Designing a minibinder for a DUF3168 domain-containing protein

A phenylalanine on one of the target's strands offers its aromatic ring to an approaching binder. The target is a DUF3168 domain-containing protein, and the site around that ring consists mostly of strands, mixing hydrophobic and charged side chains. All structures here are computed, and each change in binding reflects how a structure prediction model rates the variant's interface, with nothing measured.

The target sequence: MIDDPYKFIRDILIKSPDVTKLVPASNIKNLVIPEELKTKPPYIRISVIGTPDVEFGDGEIHASGIHFQIDIWQQNGLMTTGNIIKRLLKANGINFVDSLEPHTERITDYVSLYRDARRYYYAYELDEKDIY

The starting minibinder, 76 residues long: MSERERIRAYIREQAERILRRLEADEDVDDDIREVVRYSARLGDYRLTAYLMVFLAFGGERAKRALIRMLRRYLAQ

Backbone model:
């Protein structure tokens, strides 16, 4: 069982130079973007939505999951960073679920940023010791 | 009919299609990915989790398990 879902996802992102060249590791945050960072794109928020345990096939498969969202705030509307992360997560066995409609958000009276928001799911089989 | 009720009806319709296609030994991965988008939008995390486990594991064991789950879902 994965003890810290946020750290698990964050570690995948920060190990990729392709990601950290675009978004510094210090700009990747858990749930809350600090006020001082909000006007300094690009930055990423990782939001864990749930970690369901699943018995599939009347107990044949005991699995757990990490359902999460990655938000990217950036100055332009390019999908490059989002697509790099999507490919990286797929290479790590993490499936894309859905994109929220991309849009601009007003951060302050003078700053508006483009937001790319995507949801993902990582399913993994539990070892016998973690099944209860 | 509300948007949530429309999405539920669509999911149920697609679940019937998926069950039929599984029983006909057809590939359902794209059908599953379509349904997952809608179940996730509803916040139906349990259904989403079952579908994502199927996509991750695959194989005959997972196929039999999915058929069984869909039959229960549709019997509701």
């Amino acid at each position: 069982m994965i003890d810290d879902p946020y750290k698990f996802i964050r570690d995948i992102l920060i190990k990729s130079p392709d990601v950290t060249k675009l978004v510094p590791a210090s700009n990747i945050k858990n749930l809350v973007i600090p006020e001082e960072l909000k006007t300094k794109p690009p930055y990423i928020r990782i939001s864990v939505i749930g970690t369901p345990d699943v018995e599939f096939g009347d107990g044949e498969i005991h699995a757990s999951g990490i359902h999460f969202q990655i938000d990217i705030w950036q100055q332009n509307g390019l999908m490059t960073t989002g697509n790099i992360i999507k490919r990286l997560l797929k290479a790590n066995g993490i499936n894309f679920v859905d994109s929220l409609e991309p849009h601009t958000e007003r951060i302050t009276d003078y700053v508006s940023l483009y937001r790319d928001a995507r949801r993902y799911y990582y399913a993994y089989e539990l070892d016998e010791k973690d099944i209860y | 009919m509300s948007e949530r009720e429309r999405i539920r009806a669509y999911i149920r319709e697609q679940a019937e299609r998926i069950l039929r296609r599984l029983e006909a030994d057809e590939d359902v991965d794209d059908d599953i990915r379509e349904v997952v988008r809608y179940s996730a939008r509803l916040g139906d995390y349990r259904l989403t989790a079952y579908l994502m486990v199927f996509l991750a594991f695959g194989g005959e064991r997972a196929k039999r398990a999915l058929i069984r789950m869909l039959r229960r879902y549709l019997a509701q």

That phenylalanine is target F56, met by binder Y50 and V53 from helix 3 and A65 from helix 4. Helix 3 supplies most of the packing, helix 2 lies against target V97 and D98, and helix 4 pairs arginines with acidic target residues. Each variant is made from the best design so far, the working design, and compared with it.

What does A49H do on binder helix 3? It is predicted to diminish binding. The alanine rests against target P52 and Y121, whereas the histidine variant cannot be placed reliably on the target. The ring may be too bulky, though there are no dependable new contacts to confirm that.

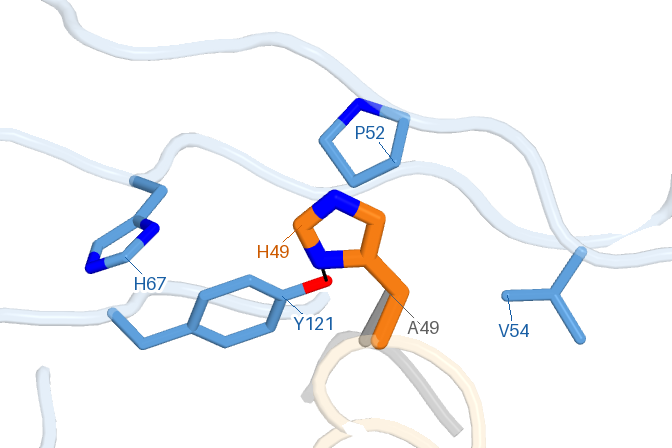
Binder A49H near target P52, V54, H67 and Y121, with the old side chain gray, the new one orange and target residues blue. Each close-up shows one of several predicted models, with close polar atoms joined by dashes; the discussion ignores those that don't recur across predictions.

How does R37L fare on helix 2? The calculation disfavors it. The arginine lies against target D98, and with leucine the binder's position becomes uncertain. Plausibly, a hydrocarbon side chain is a poorer neighbor for that acid than a positive one.

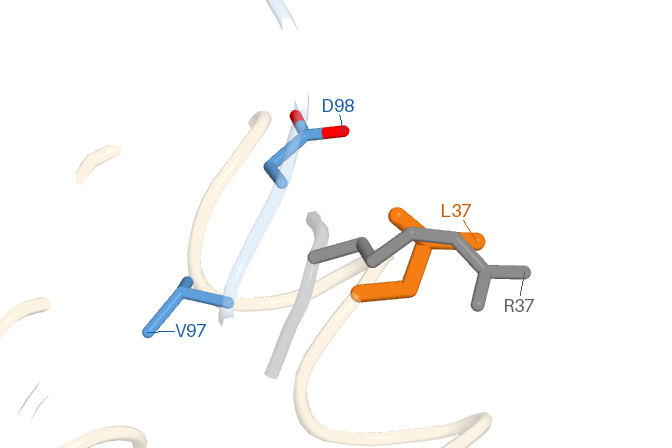
Binder R37L beside target V97 and D98.

What about A40K, a turn along the same helix? This is expected to reduce affinity sharply. The alanine only grazes target V97 and R119, and the lysine variant yields no trustworthy arrangement. A long, positive side chain may be repelled by R119.

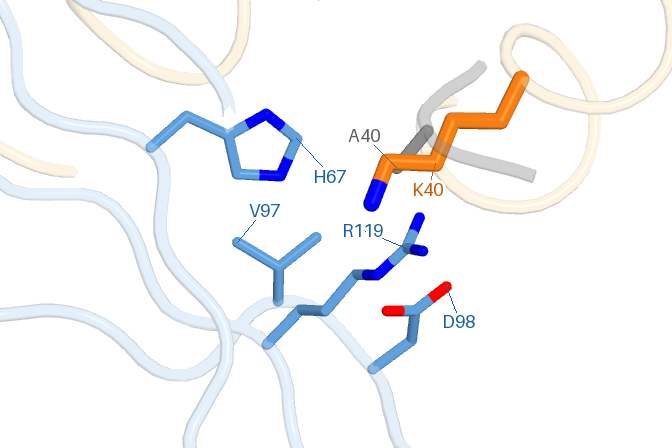
Binder A40K with target H67, V97, D98 and R119.

And if the change is R37K? It is predicted to boost binding greatly, and becomes part of the working design. Lysine sits against target D98 as arginine does. Elsewhere, binder Y50 gains a hydrogen bond to the backbone of target E55, binder F57 reaches target A123, and binder R61 meets target F56. Binder V36, A49 and Y50 lose their packing with target V97, Y121 and F56, respectively. Keeping the charge on a slimmer side chain may let the binder settle differently, but the local contact does not explain so large a gain.

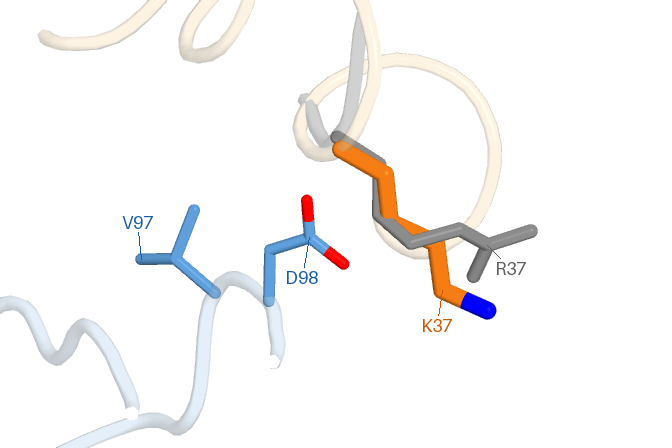
Binder R37K beside target V97 and D98.

How does A49H behave with K37 in place? The variant is predicted to bind more weakly. Alanine now touches only target P52, while histidine adds packing with V54 and Y121 and a hydrogen bond to Y121. Those extra contacts apparently do not repay the cost of accommodating a ring.

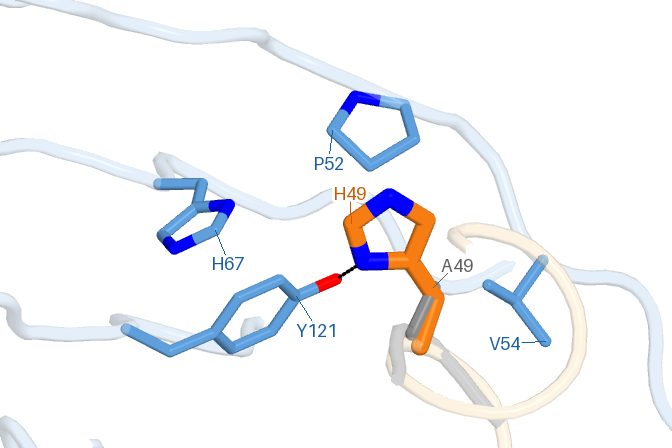
Binder A49H among target P52, V54, H67 and Y121.

What follows from R61F on helix 4? Affinity is expected to fall. Phenylalanine keeps the contact with target F56 but gives up the arginine's packing and hydrogen bond with target H62. Binder V53 also leaves F56. The position seems to benefit from a polar tip as well as a surface for packing.

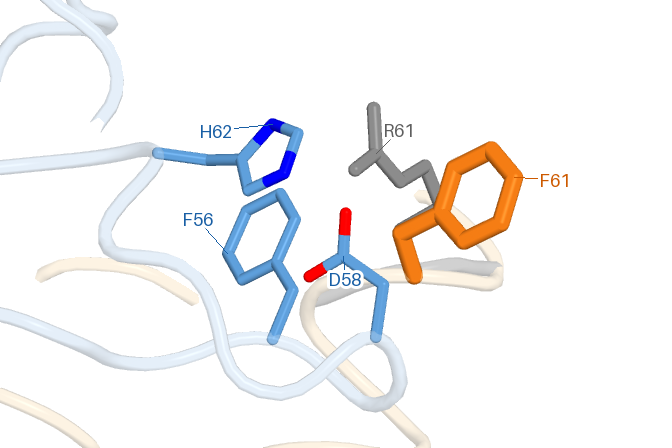
Binder R61F with target F56, D58 and H62.

Where does M52K, on helix 3, take the design? It is strongly disfavored by the calculation. Methionine nestles among target N95, V97 and Y121, and with lysine no reliable complex emerges. The two side chains are similar in length, so the likely cost is burying a charge.

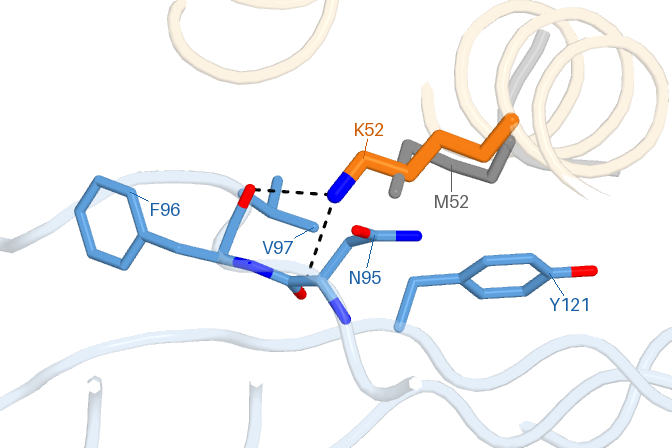
Binder M52K near target N95, F96, V97 and Y121.

What is the effect of L55A, farther along helix 3? It is predicted to diminish binding greatly. The leucine only brushes target N95, yet the alanine variant has no well-defined placement. So faint a contact cannot account for the loss.

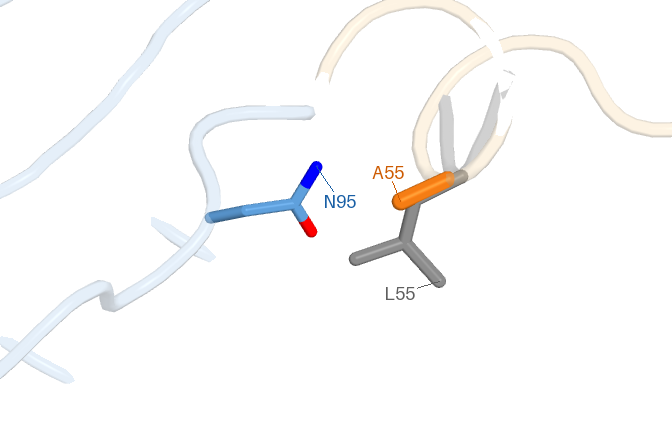
Binder L55A beside target N95.

And L55S at the same position? Much weaker binding is predicted here too. Serine makes no lasting contact with the target, and binder R33 moves away from the similarly charged target K90, which should hardly hurt. Taken together, the alanine and serine variants suggest that leucine supports the binder's own fold.

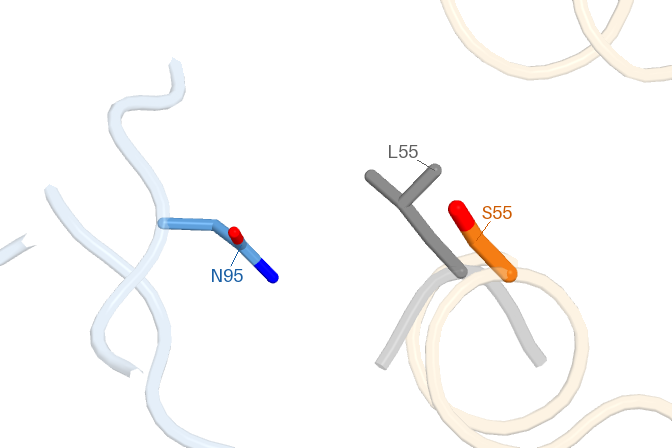
Binder L55S beside target N95.

How is R41K received on helix 2? It is expected to reduce affinity substantially. In the working design, the arginine forms a salt bridge with target D98. Lysine preserves the charge, but its variant cannot be positioned with confidence. Arginine's reach and broad hydrogen-bonding tip may matter here, unlike at binder position 37.

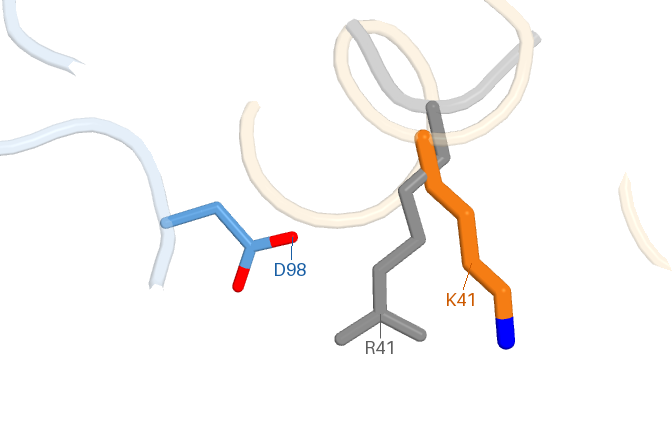
Binder R41K near target D98, with the variant laid onto the earlier design's pose.

What comes of A49Y? The calculation disfavors it heavily. Tyrosine retains the alanine's contact with target P52, adds Y121, and both packs against and hydrogen-bonds to H67. Binder Y45, Y50 and F57 gain contacts too, but Y45 loses target I49, and binder K37 and R41 both let go of target D98. The large ring probably pushes helix 2 out of position.

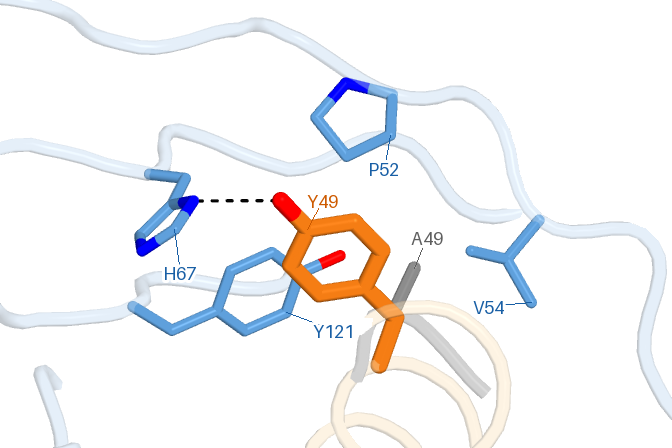
Binder A49Y among target P52, V54, H67 and Y121.

What happens with A40D? This variant is predicted to bind far more tightly, and the working design now carries R37K+A40D. Alanine scarcely reaches target H67, V97 and R119, whereas aspartate hydrogen-bonds to H67, packs against V97 and forms a salt bridge with R119. Binder V36 and A49 also regain target V97 and Y121, respectively. A short acid appears to complement this spot, consistent with the poor result for lysine.

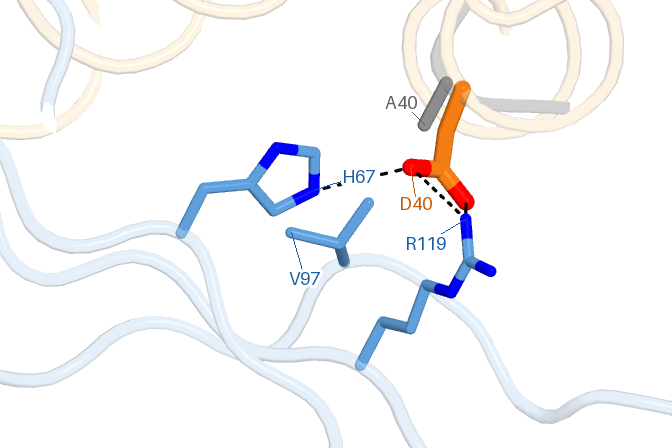
Binder A40D with target H67, V97 and R119.

How does D40P compare? A large drop in affinity is expected. Proline touches target H67 but loses the hydrogen bond, the salt bridge and the contact with V97, while binder V36 and A49 lose their restored packing. Lacking a backbone amide hydrogen, proline may also disturb helix 2.

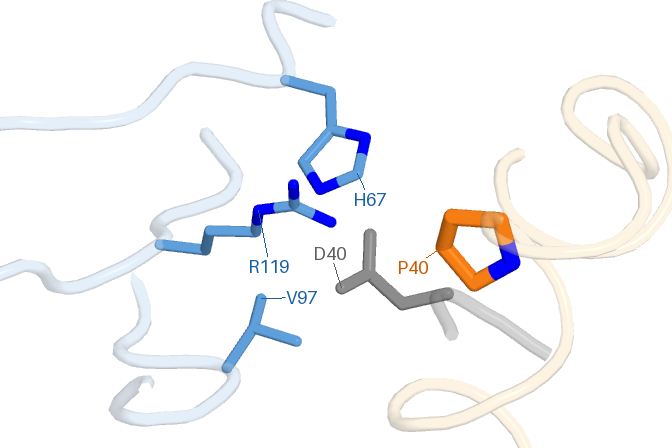
Binder D40P with target H67, V97 and R119.

What does V36Y bring to helix 2? Predicted binding is essentially unchanged, so the working design keeps valine. Beyond valine's contact with target V97, tyrosine packs against H67, D98 and R119 and hydrogen-bonds to H67 and R119. Meanwhile, binder D40 loses its hydrogen bond to H67 and its packing with V97. Despite further contacts elsewhere, gains and losses seem to cancel as neighbors compete for the same partners.

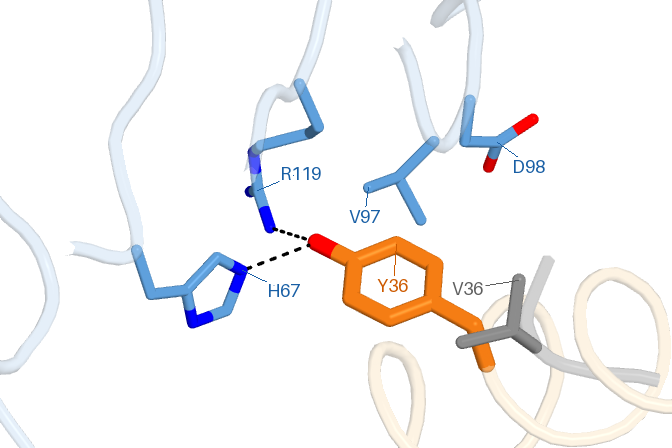
Binder V36Y near target H67, V97, D98 and R119.

Which way does R41V go? It is strongly disfavored by the calculation. Valine cannot form the arginine's salt bridge to target D98, and the modelled complex is uncertain. Alongside the lysine result, this suggests a need for both arginine's charge and its shape.

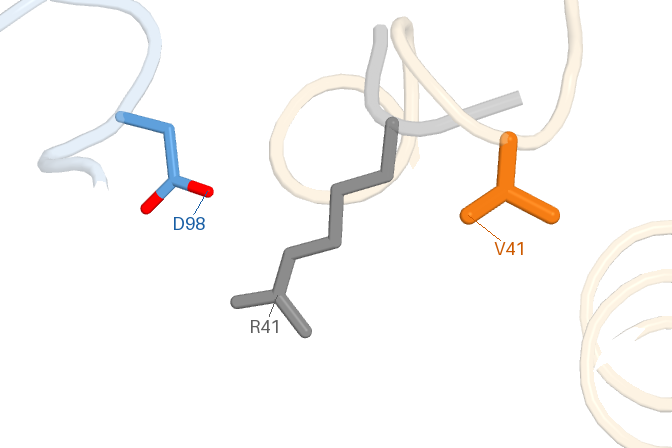
Binder R41V near target D98, with the variant overlaid on the earlier design's pose.

What should we expect of D40Y? It is predicted to diminish binding markedly. Tyrosine packs against target I49, H67, V97 and R119 and hydrogen-bonds to the backbone of target F68 and Y120. However, the aspartate's salt bridge to R119 and hydrogen bond to H67 disappear, and binder V36 and A49 again lose packing. Broader contact seems a poor substitute for a matched charge.

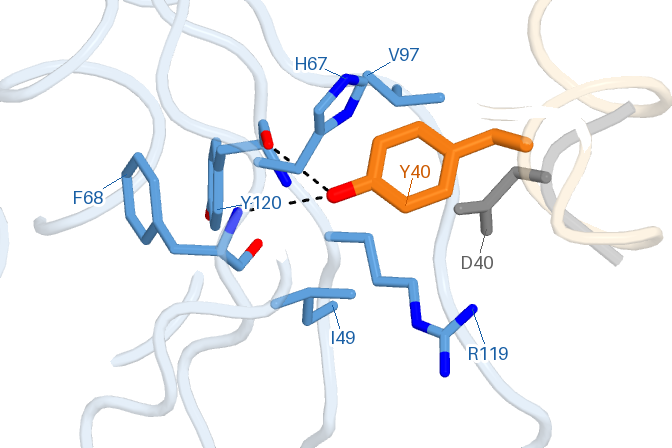
Binder D40Y among target I49, H67, F68, V97, R119 and Y120.

How does A49M turn out? The variant is predicted to bind much more weakly. Methionine keeps target P52 but trades the alanine's contact with Y121 for V54. As with histidine and tyrosine, the likeliest explanation is too little room, even for a flexible side chain.

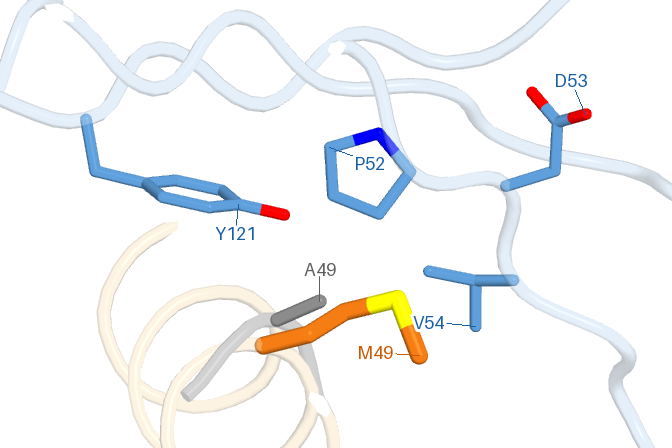
Binder A49M near target P52, D53, V54 and Y121.

The best design overall is R37K+A40D, which is predicted to bind far more tightly than the starting minibinder.

Its sequence: MSERERIRAYIREQAERILRRLEADEDVDDDIREVVKYSDRLGDYRLTAYLMVFLAFGGERAKRALIRMLRRYLAQ

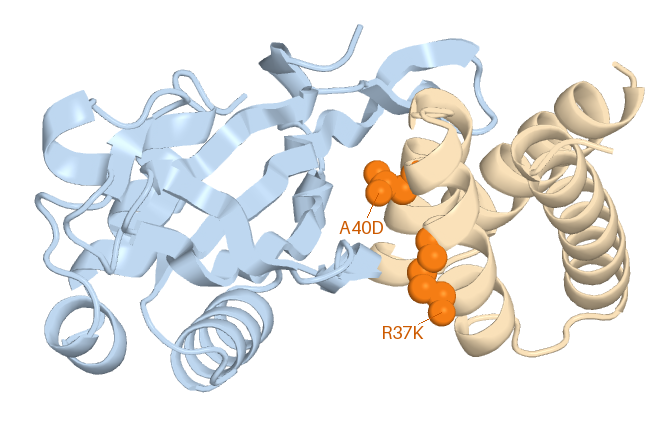
The final complex, with the target pale blue, the binder pale orange and the side chains changed by R37K+A40D as orange spheres.

So what does this target want from a binder? On helix 2, the predictions favor particular charged side chains: aspartate at 40 facing target H67 and R119, and lysine at 37 with arginine at 41 facing target D98. Lysine and arginine are not interchangeable at either position, while binder position 36 accepts valine or tyrosine.

On helix 3, they favor a small alanine at 49 against target P52 and Y121, a hydrophobic methionine at 52 against target N95, V97 and Y121, and leucine at 55, perhaps for the fold. Binder Y45, Y50, V53 and F57 supply further packing, though no variant tests them. On helix 4, arginine at 61 is preferred to phenylalanine, reaching target D58 and H62 as well as F56. The predictions argue against bulk at binder position 49, lysine at 52, a small residue at 55, and lysine, proline or tyrosine at 40, even where the replacement touches more of the target.